Side-chain chemistry at a nanobody interface with a bacterial nucleotidyltransferase domain

A binder at this site has to cover exposed nonpolar side chains on helices while accommodating the charged and polar groups around them. Burying hydrocarbon is generally favorable, but burying a polar group without a partner has a cost. The target was a bacterial nucleotidyltransferase domain-containing protein, and the binder was a nanobody. All structures and binding effects described here were computed, not measured.

Target sequence: MIALTLPQREVIRSLCHEYKVMKLELFGSATRADFDPQHSDIDVLVEFVPGTDLGPWMGRFFDLQRRLEAILQCKVDLVVGNGLRNPYFIRAINQDRHVLYAA

Starting nanobody: QVQLVETGGGLVQAGGSLRLSCAASGNISSIQMMGWFRQAPGKQRELVAAILRRGETFYADSVKGRFTISRDNTKGSVYLQMNSLKPEDTAVYYCAADVRTASGTNEDYWGRGTQVTVSS

Predicted structure:
Amino acid sequence: MIALTLPQREVIRSLCHEYKVMKLELFGSATRADFDPQHSDIDVLVEFVPGTDLGPWMGRFFDLQRRLEAILQCKVDLVVGNGLRNPYFIRAINQDRHVLYAA
Amino acid sequence: QVQLVETGGGLVQAGGSLRLSCAASGNISSIQMMGWFRQAPGKQRELVAAILRRGETFYADSVKGRFTISRDNTKGSVYLQMNSLKPEDTAVYYCAADVRTASGTNEDYWGRGTQVTVSS
């Protein structure tokens, strides 16, 4: 599993507050022992406070993704969890989840 | 290995200003983020401000508009300009650095702290 330092965790907490994130979770390889910090992407599930405005063209969503990448120094695959309905995806993420932030 | 030394703390009246400095030494090319945390008696250590290697900054809500983090690219130093100080800003202020190791993991390093006291 990826190991985050206290500075990383607290800066992520501040970022989540700014973007009105209700919940931020790791899933996939970042939660497992075989995580390779040099080569692996980090899969992140985000749930926003209901009614949050993500801006024109989802601009705030992509800004959040870019800023998480800067903090974690890895590529981040950011997925919105609000209203997830794809059963294949739901099954995959439920096996390997770890909470980073909850409001 | 990174060593961090804070300076600039002291006693100041409410409404005043202080500038904290943090000098980094050792393997400073590995530093990806530097920041300031503070801890008041009986409270948990909290983020004040952080600056990433590429210059992006983050601030706690309680200090936005009053504090400014900056760095000197040539000296490996980070600074915290604190304006409009309030008694609630009284705390030990710690410099922190987040370092990327050769194995691709991250480790954090901390200074010893500097006391900031704001009298009413």

Numbering runs sequentially along each chain and follows no antibody scheme. In the starting model, the nanobody's three binding loops (CDR1, CDR2 and CDR3) and part of its framework met a helical target surface including Pro7, Val11, Arg67 and Ile71, along with loop residues Thr5, Pro37, Gln38 and Gln73. A script chose the substitutions, all in the binder, and each trial was compared with the baseline, the best design up to that point.

1. In p.Phe58Met/p.Arg100Trp/p.Asp108Trp, CDR2 lost a ring that lay against target Val11, Arg67 and Ile71. In CDR3, Arg100 had grazed target Pro37, Leu72 and Gln73, and Asp108 had rested on Thr5 and Pro7. The binder with these substitutions was predicted to be a far weaker hit than the baseline. No reliable pose emerged. Loss of the ring or crowding by either tryptophan could have been responsible.

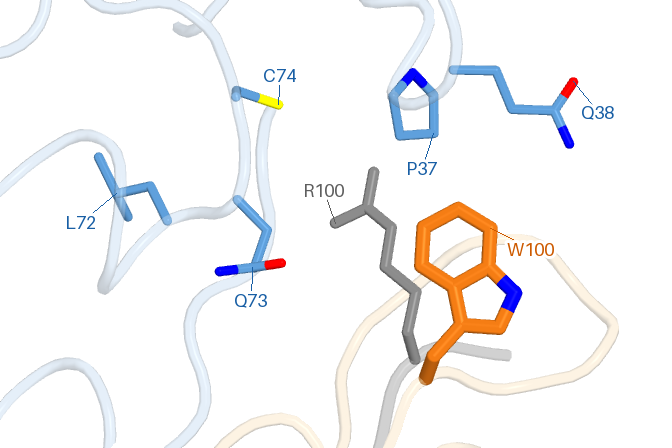
Binder p.Arg100Trp is overlaid on the baseline pose near target Pro37, Leu72 and Gln73, with the old side chain gray, the new one orange and target residues blue. Only one of the repeated predictions is pictured each time, with dashes for its possible hydrogen bonds; only those that persist from model to model count as bonds in the text.

2. The pair p.Arg53Lys/p.Asp98Val replaced a CDR2 arginine with no stable target contact and a CDR3 aspartate that touched and hydrogen-bonded to target Thr5. After these substitutions, the predicted affinity was higher, and both entered the baseline. Lys53 also made no lasting contact, while Val98 settled against target Pro7 and Gln8. A small hydrocarbon plausibly suited the proline ring better than a carboxylate did, although the valine was not tested alone.

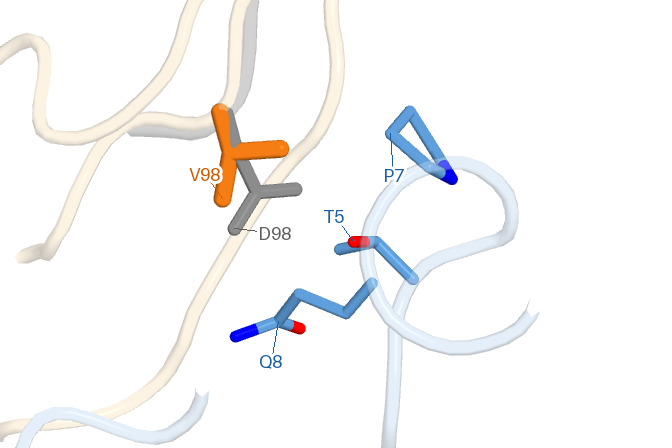
Binder p.Asp98Val is shown with target Thr5, Pro7 and Gln8.

3. With p.Phe58Gly/p.Gly104His, the ring over target Val11, Arg67 and Ile71 was removed, and a side chain was added where CDR3 skimmed target Pro37 and Gln38. The variant's modelled engagement faded sharply. Its placement was uncertain, but glycine would be expected to leave the nonpolar patch uncovered. The histidine may also have contributed.

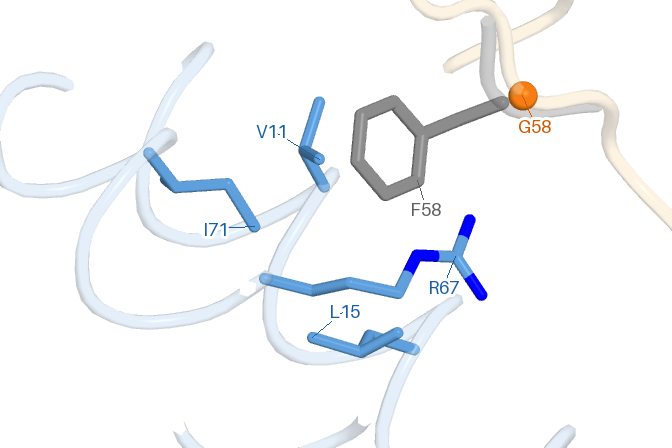
Binder p.Phe58Gly is overlaid on the baseline pose beside target Val11, Leu15, Arg67 and Ile71.

4. The substitutions p.Leu52His/p.Thr57Pro/p.Asp108Glu altered CDR2 residues that leaned on target Ala70 and brushed Arg67, respectively, and lengthened the acid beside target Thr5 and Pro7. This binder was computed to be a much weaker hit, with no dependable pose. Histidine added polarity at a nonpolar contact, proline removed a backbone NH, and glutamate needed more room; any of these might have mattered.

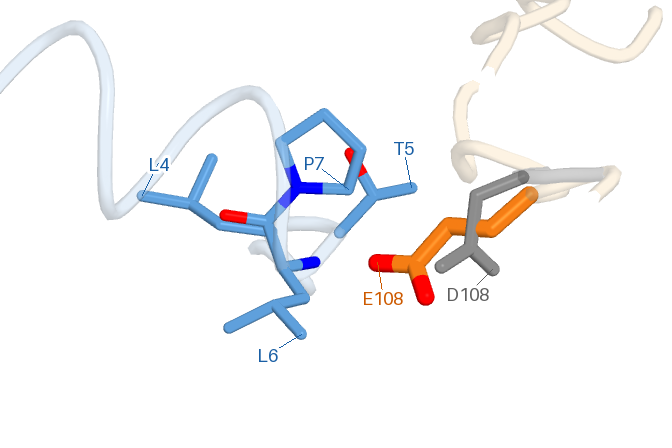
Binder p.Asp108Glu is overlaid on the baseline pose near target Thr5, Leu6 and Pro7.

5. In p.Glu56Asp/p.Thr57Ile/p.Ala102Pro, the original CDR2 glutamate formed salt bridges with target Arg66 and Arg67. Thr57 lightly touched Arg67, and the backbone of CDR3 Ala102 hydrogen-bonded to target Gln38. After the changes, predicted affinity was about the same, so the baseline stood. Asp56 paired only with Arg66, Ile57 still grazed Arg67, and Pro102 kept the backbone bond. New contacts from binder Leu52 to target Ile71 and binder Phe58 to target Leu15 may have offset the lost bridge.

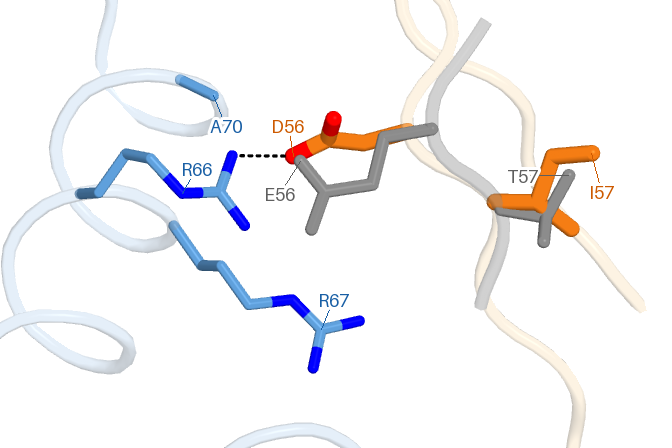
Binder p.Glu56Asp/p.Thr57Ile is shown with target Arg66, Arg67 and Ala70.

6. The pair p.Glu56Asp/p.Glu107Asp shortened the acid bridging target Arg66 and Arg67 and a CDR3 acid at the fringe of target Thr5. Modelled engagement remained roughly steady, and neither substitution was kept. Asp56 now only brushed Arg67, Asp107 stayed marginal, and binder Phe58 again reached target Leu15. The salt bridges therefore seemed dispensable, at least with this added packing.

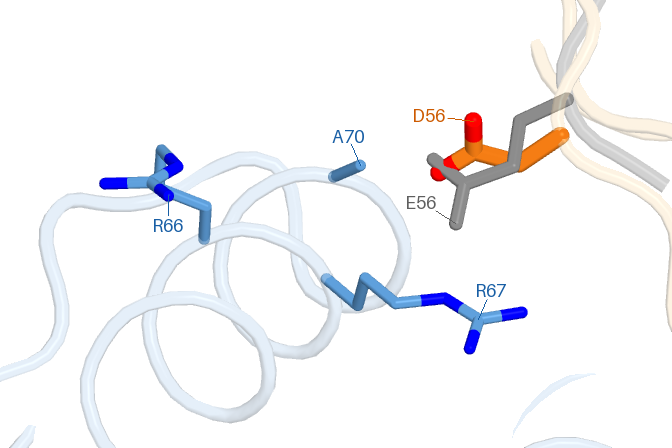
Binder p.Glu56Asp is shown beside target Arg66, Arg67 and Ala70.

7. The combination p.Glu56Asp/p.Thr57Ile revisited the CDR2 residues facing target Arg66 and Arg67, leaving Ala102 intact. The binder was predicted to be a comparable hit to the baseline and was not adopted. Asp56 bridged to Arg66, the Ile57 backbone hydrogen-bonded to Arg67, and the extra Ile71 and Leu15 contacts of trial 5 returned. Comparing the two trials suggested that Pro102 made little difference in this background.

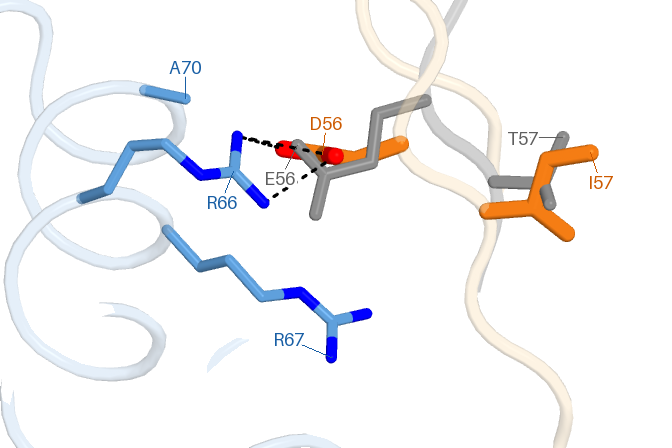
Binder p.Glu56Asp/p.Thr57Ile is drawn against target Arg66, Arg67 and Ala70.

8. In p.Met33Leu/p.Arg100Leu, the CDR1 methionine had covered target Pro7 and Val11. Arg100, in the current baseline, lay along target Gln73 and hydrogen-bonded to the backbones of Pro37 and Gln73. After these substitutions, computed affinity was far lower, and no pose could be trusted. A leucine side chain cannot donate those bonds, and its branching might also have fitted poorly in place of flexible Met33.

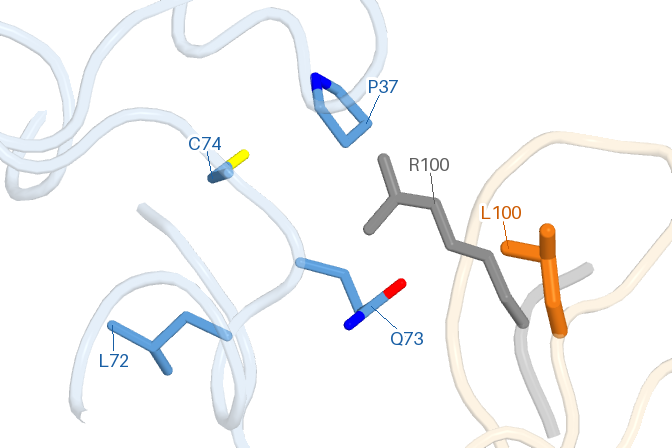
Binder p.Arg100Leu is overlaid on the baseline pose near target Pro37, Leu72 and Gln73.

9. The pair p.Phe58Tyr/p.Gly104Arg added a hydroxyl to the ring on target Val11, Arg67 and Ile71, and a long side chain where glycine skirted target Pro37 and Gln38. The variant's predicted engagement intensified, and it became the baseline. Tyr58 lay against Val11, Leu15 and Arg67 and hydrogen-bonded to Arg67, while Arg104 rested on Gln38. Binder Glu56 lost its packing and salt bridge with Arg67, and binder Arg100 its bond to Pro37. Tyrosine plausibly served both the nonpolar patch and its polar edge, though Arg104 may have shared the credit.

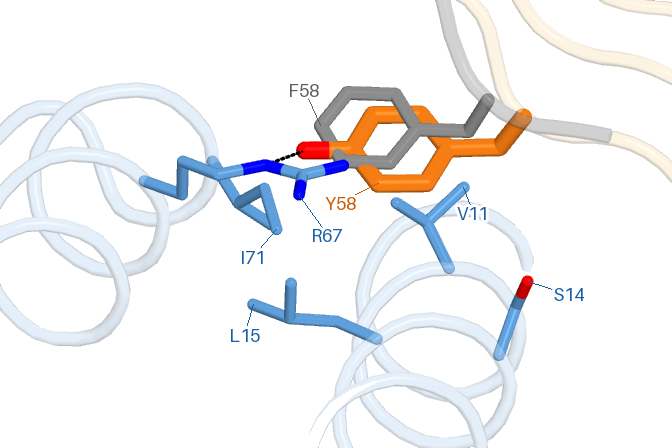
Binder p.Phe58Tyr is shown among target Val11, Leu15, Arg67 and Ile71.

10. With p.Arg100Lys/p.Arg104Ser, CDR3 gave up one arginine that lay along target Gln73 and bonded to its backbone, and another that contacted target Gln38. This binder was a comparable hit in the predictions, leaving the baseline unchanged. Lys100 preserved the backbone bond, Ser104 touched Pro37 and Gln38, and binder Glu56 regained its bridge to target Arg67. Neither position appeared to require arginine specifically, which pointed toward Tyr58 as the main gain in trial 9.

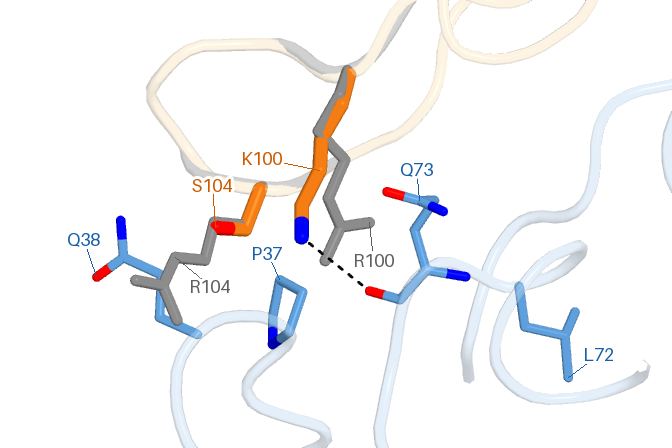
Binder p.Arg100Lys/p.Arg104Ser is shown with target Pro37, Gln38, Leu72 and Gln73.

11. The substitutions p.Glu56Arg/p.Arg100Tyr reversed a charge loosely touching target Arg67 and Ala70 and replaced the donor to the target Gln73 backbone. After them, predicted affinity was much lower, and the model gave no credible pose. Arg56 may have been repelled by the target's arginines, and a rigid tyrosine may have failed to reach the backbone as arginine and lysine had.

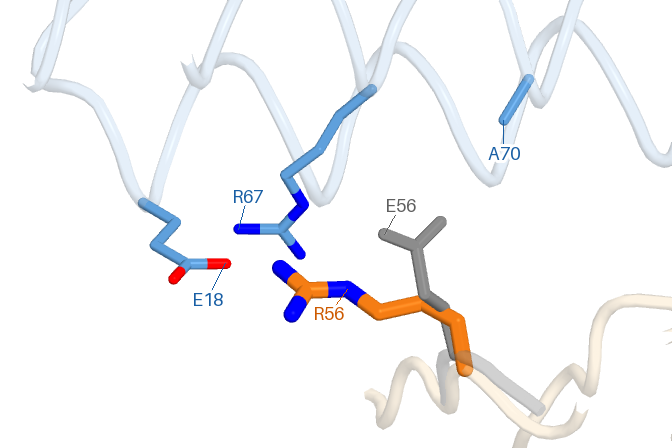
Binder p.Glu56Arg is overlaid on the baseline pose near target Glu18, Arg67 and Ala70.

12. In p.Arg54Asn/p.Glu56Asp/p.Ala102Pro, CDR2 Arg54 had no persistent target contact, Glu56 grazed target Arg67 and Ala70, and Ala102 grazed target Gln38. Computed engagement intensified, and all three substitutions were carried forward. Asn54 lightly touched target Arg66 and Ala70, Asp56 formed a salt bridge with Arg66, and Pro102 remained peripheral. Since Asp56 and Pro102 had brought no gain earlier, removing a positive charge near Arg66 was a plausible cause, although the background had also changed.

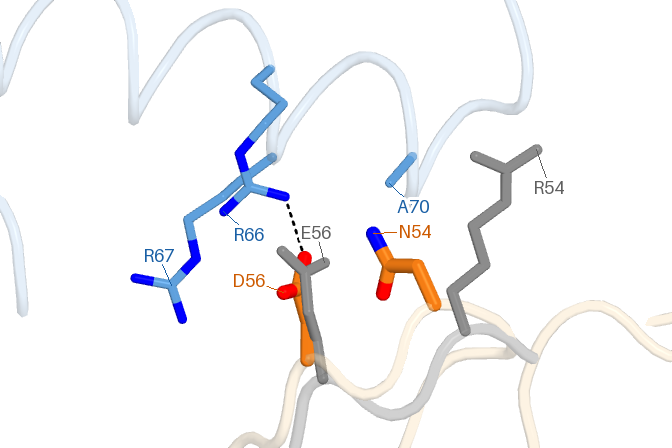
Binder p.Arg54Asn/p.Glu56Asp is shown with target Arg66, Arg67 and Ala70.

13. The pair p.Asn54Ser/p.Val98Ile shortened the residue brushing target Arg66 and Ala70 and enlarged the one seated on target Pro7 and Gln8. The binder was predicted to be a weaker hit, and the baseline stayed. Ser54 grazed only Ala70, while Ile98 contacted Thr5 and Pro7 but no longer Gln8. The extra carbon may have spoiled a close fit, though the serine could not be ruled out.

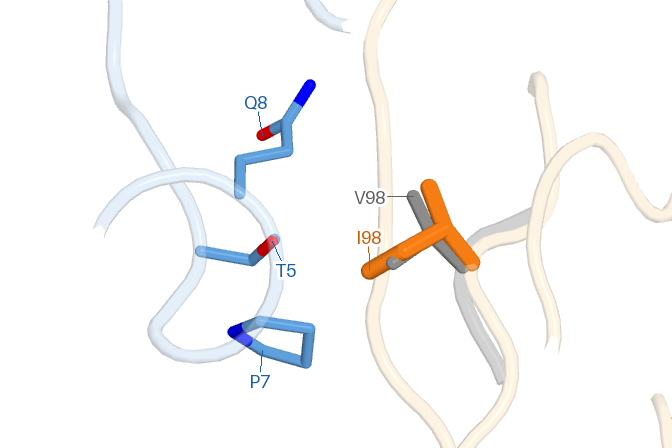
Binder p.Val98Ile is shown with target Thr5, Pro7 and Gln8.

14. With p.Gln32Asn/p.Tyr58Leu, a CDR1 amide against target Gln73 was shortened, and the ring contacting target Val11, Leu15 and Arg67 was replaced. After these substitutions, modelled affinity was lower, and neither was retained. Leu58 covered Val11 and Leu15 but lost both the packing and the hydrogen bond to Arg67. Asn32 gained bonds to Gln73 and the target Ala70 backbone, and binder Asp56 and Thr57 made polar contacts with Arg67. These additions apparently did not make up for the tyrosine.

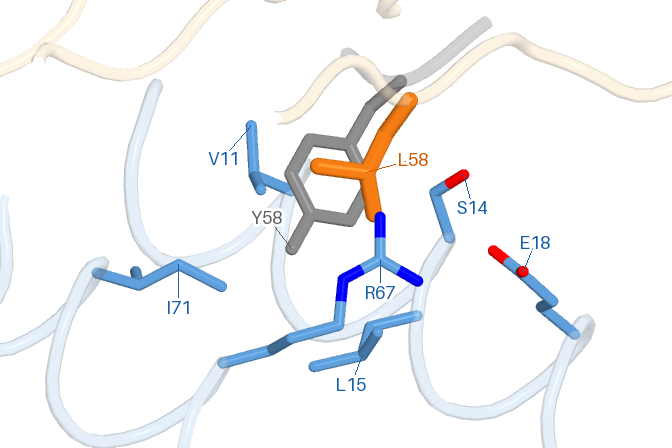
Binder p.Tyr58Leu is shown among target Val11, Leu15, Arg67 and Ile71.

15. The pair p.Gln32Phe/p.Tyr59Phe removed polar groups from the CDR1 residue on target Gln73 and a CDR2 residue just reaching target Ser14. Predicted engagement remained about steady, so the baseline was kept. Phe32 contacted target Gln8 and Gln73, and Phe59 stayed marginal. Binder Met33 also reached target Ile71, and binder Tyr58 reached Ser14. The contacts did not explain why this added packing brought no benefit.

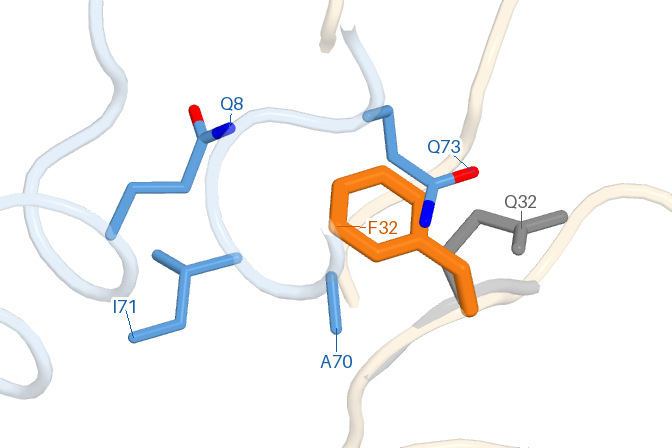
Binder p.Gln32Phe is shown with target Gln8, Ala70, Ile71 and Gln73.

16. In p.Ala50Leu/p.Val98Phe, larger side chains replaced a CDR2 alanine grazing target Val11 and the valine on target Pro7 and Gln8. This binder was computed to be a far weaker hit and had no well-defined pose. Either substitution could have crowded the target helix; crowding at position 98 would agree with the milder loss in the isoleucine variant.

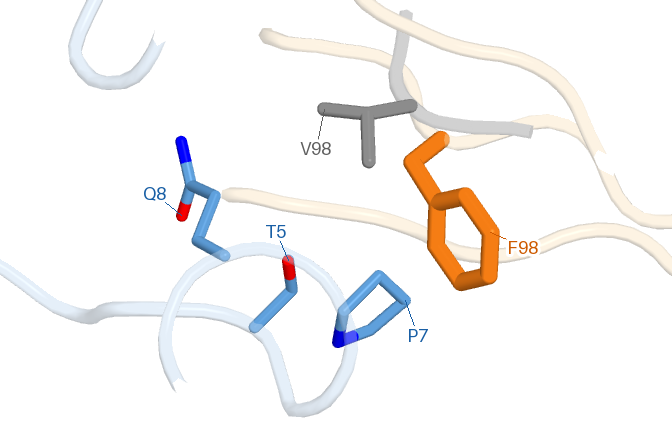
Binder p.Val98Phe is overlaid on the baseline pose beside target Thr5, Pro7 and Gln8.

The best design overall came from trial 12 and carried p.Arg53Lys/p.Arg54Asn/p.Glu56Asp/p.Phe58Tyr/p.Asp98Val/p.Ala102Pro/p.Gly104Arg. It was predicted to bind far better than the starting nanobody, with a confidently modelled interface.

Final nanobody: QVQLVETGGGLVQAGGSLRLSCAASGNISSIQMMGWFRQAPGKQRELVAAILKNGDTYYADSVKGRFTISRDNTKGSVYLQMNSLKPEDTAVYYCAAVVRTPSRTNEDYWGRGTQVTVSS

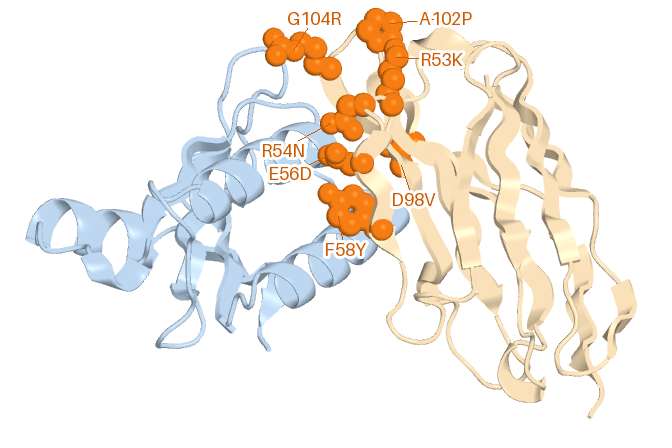
The whole final complex is shown with the target pale blue, the binder pale orange and side chains that differ from the start as orange spheres.

Taken together, the predictions favored close nonpolar packing on the target's helices, with polar partners at the edges. Binder position 58 did best with an aromatic ring, particularly tyrosine, covering target Val11 and Leu15 and bonding to Arg67. Position 98 did best with a compact valine on target Pro7 and Gln8. Binder Met33, Leu52 and Asp108 and framework Phe37, Leu47 and Trp110 supplied further packing, although the framework residues were never varied.

At the edges, the predictions favored arginine or lysine at binder position 100 for the target Gln73 backbone, and a neutral asparagine at 54 with an acid at 56 near target Arg66. Positions 32, 59, 102 and 104 tolerated some variation. The models argued against losing the ring at 58, enlarging 50 or 98, placing leucine or an aromatic residue at 100, and bringing positive charge toward the target's arginines. Because every trial combined substitutions, these preferences remained inferences about individual positions.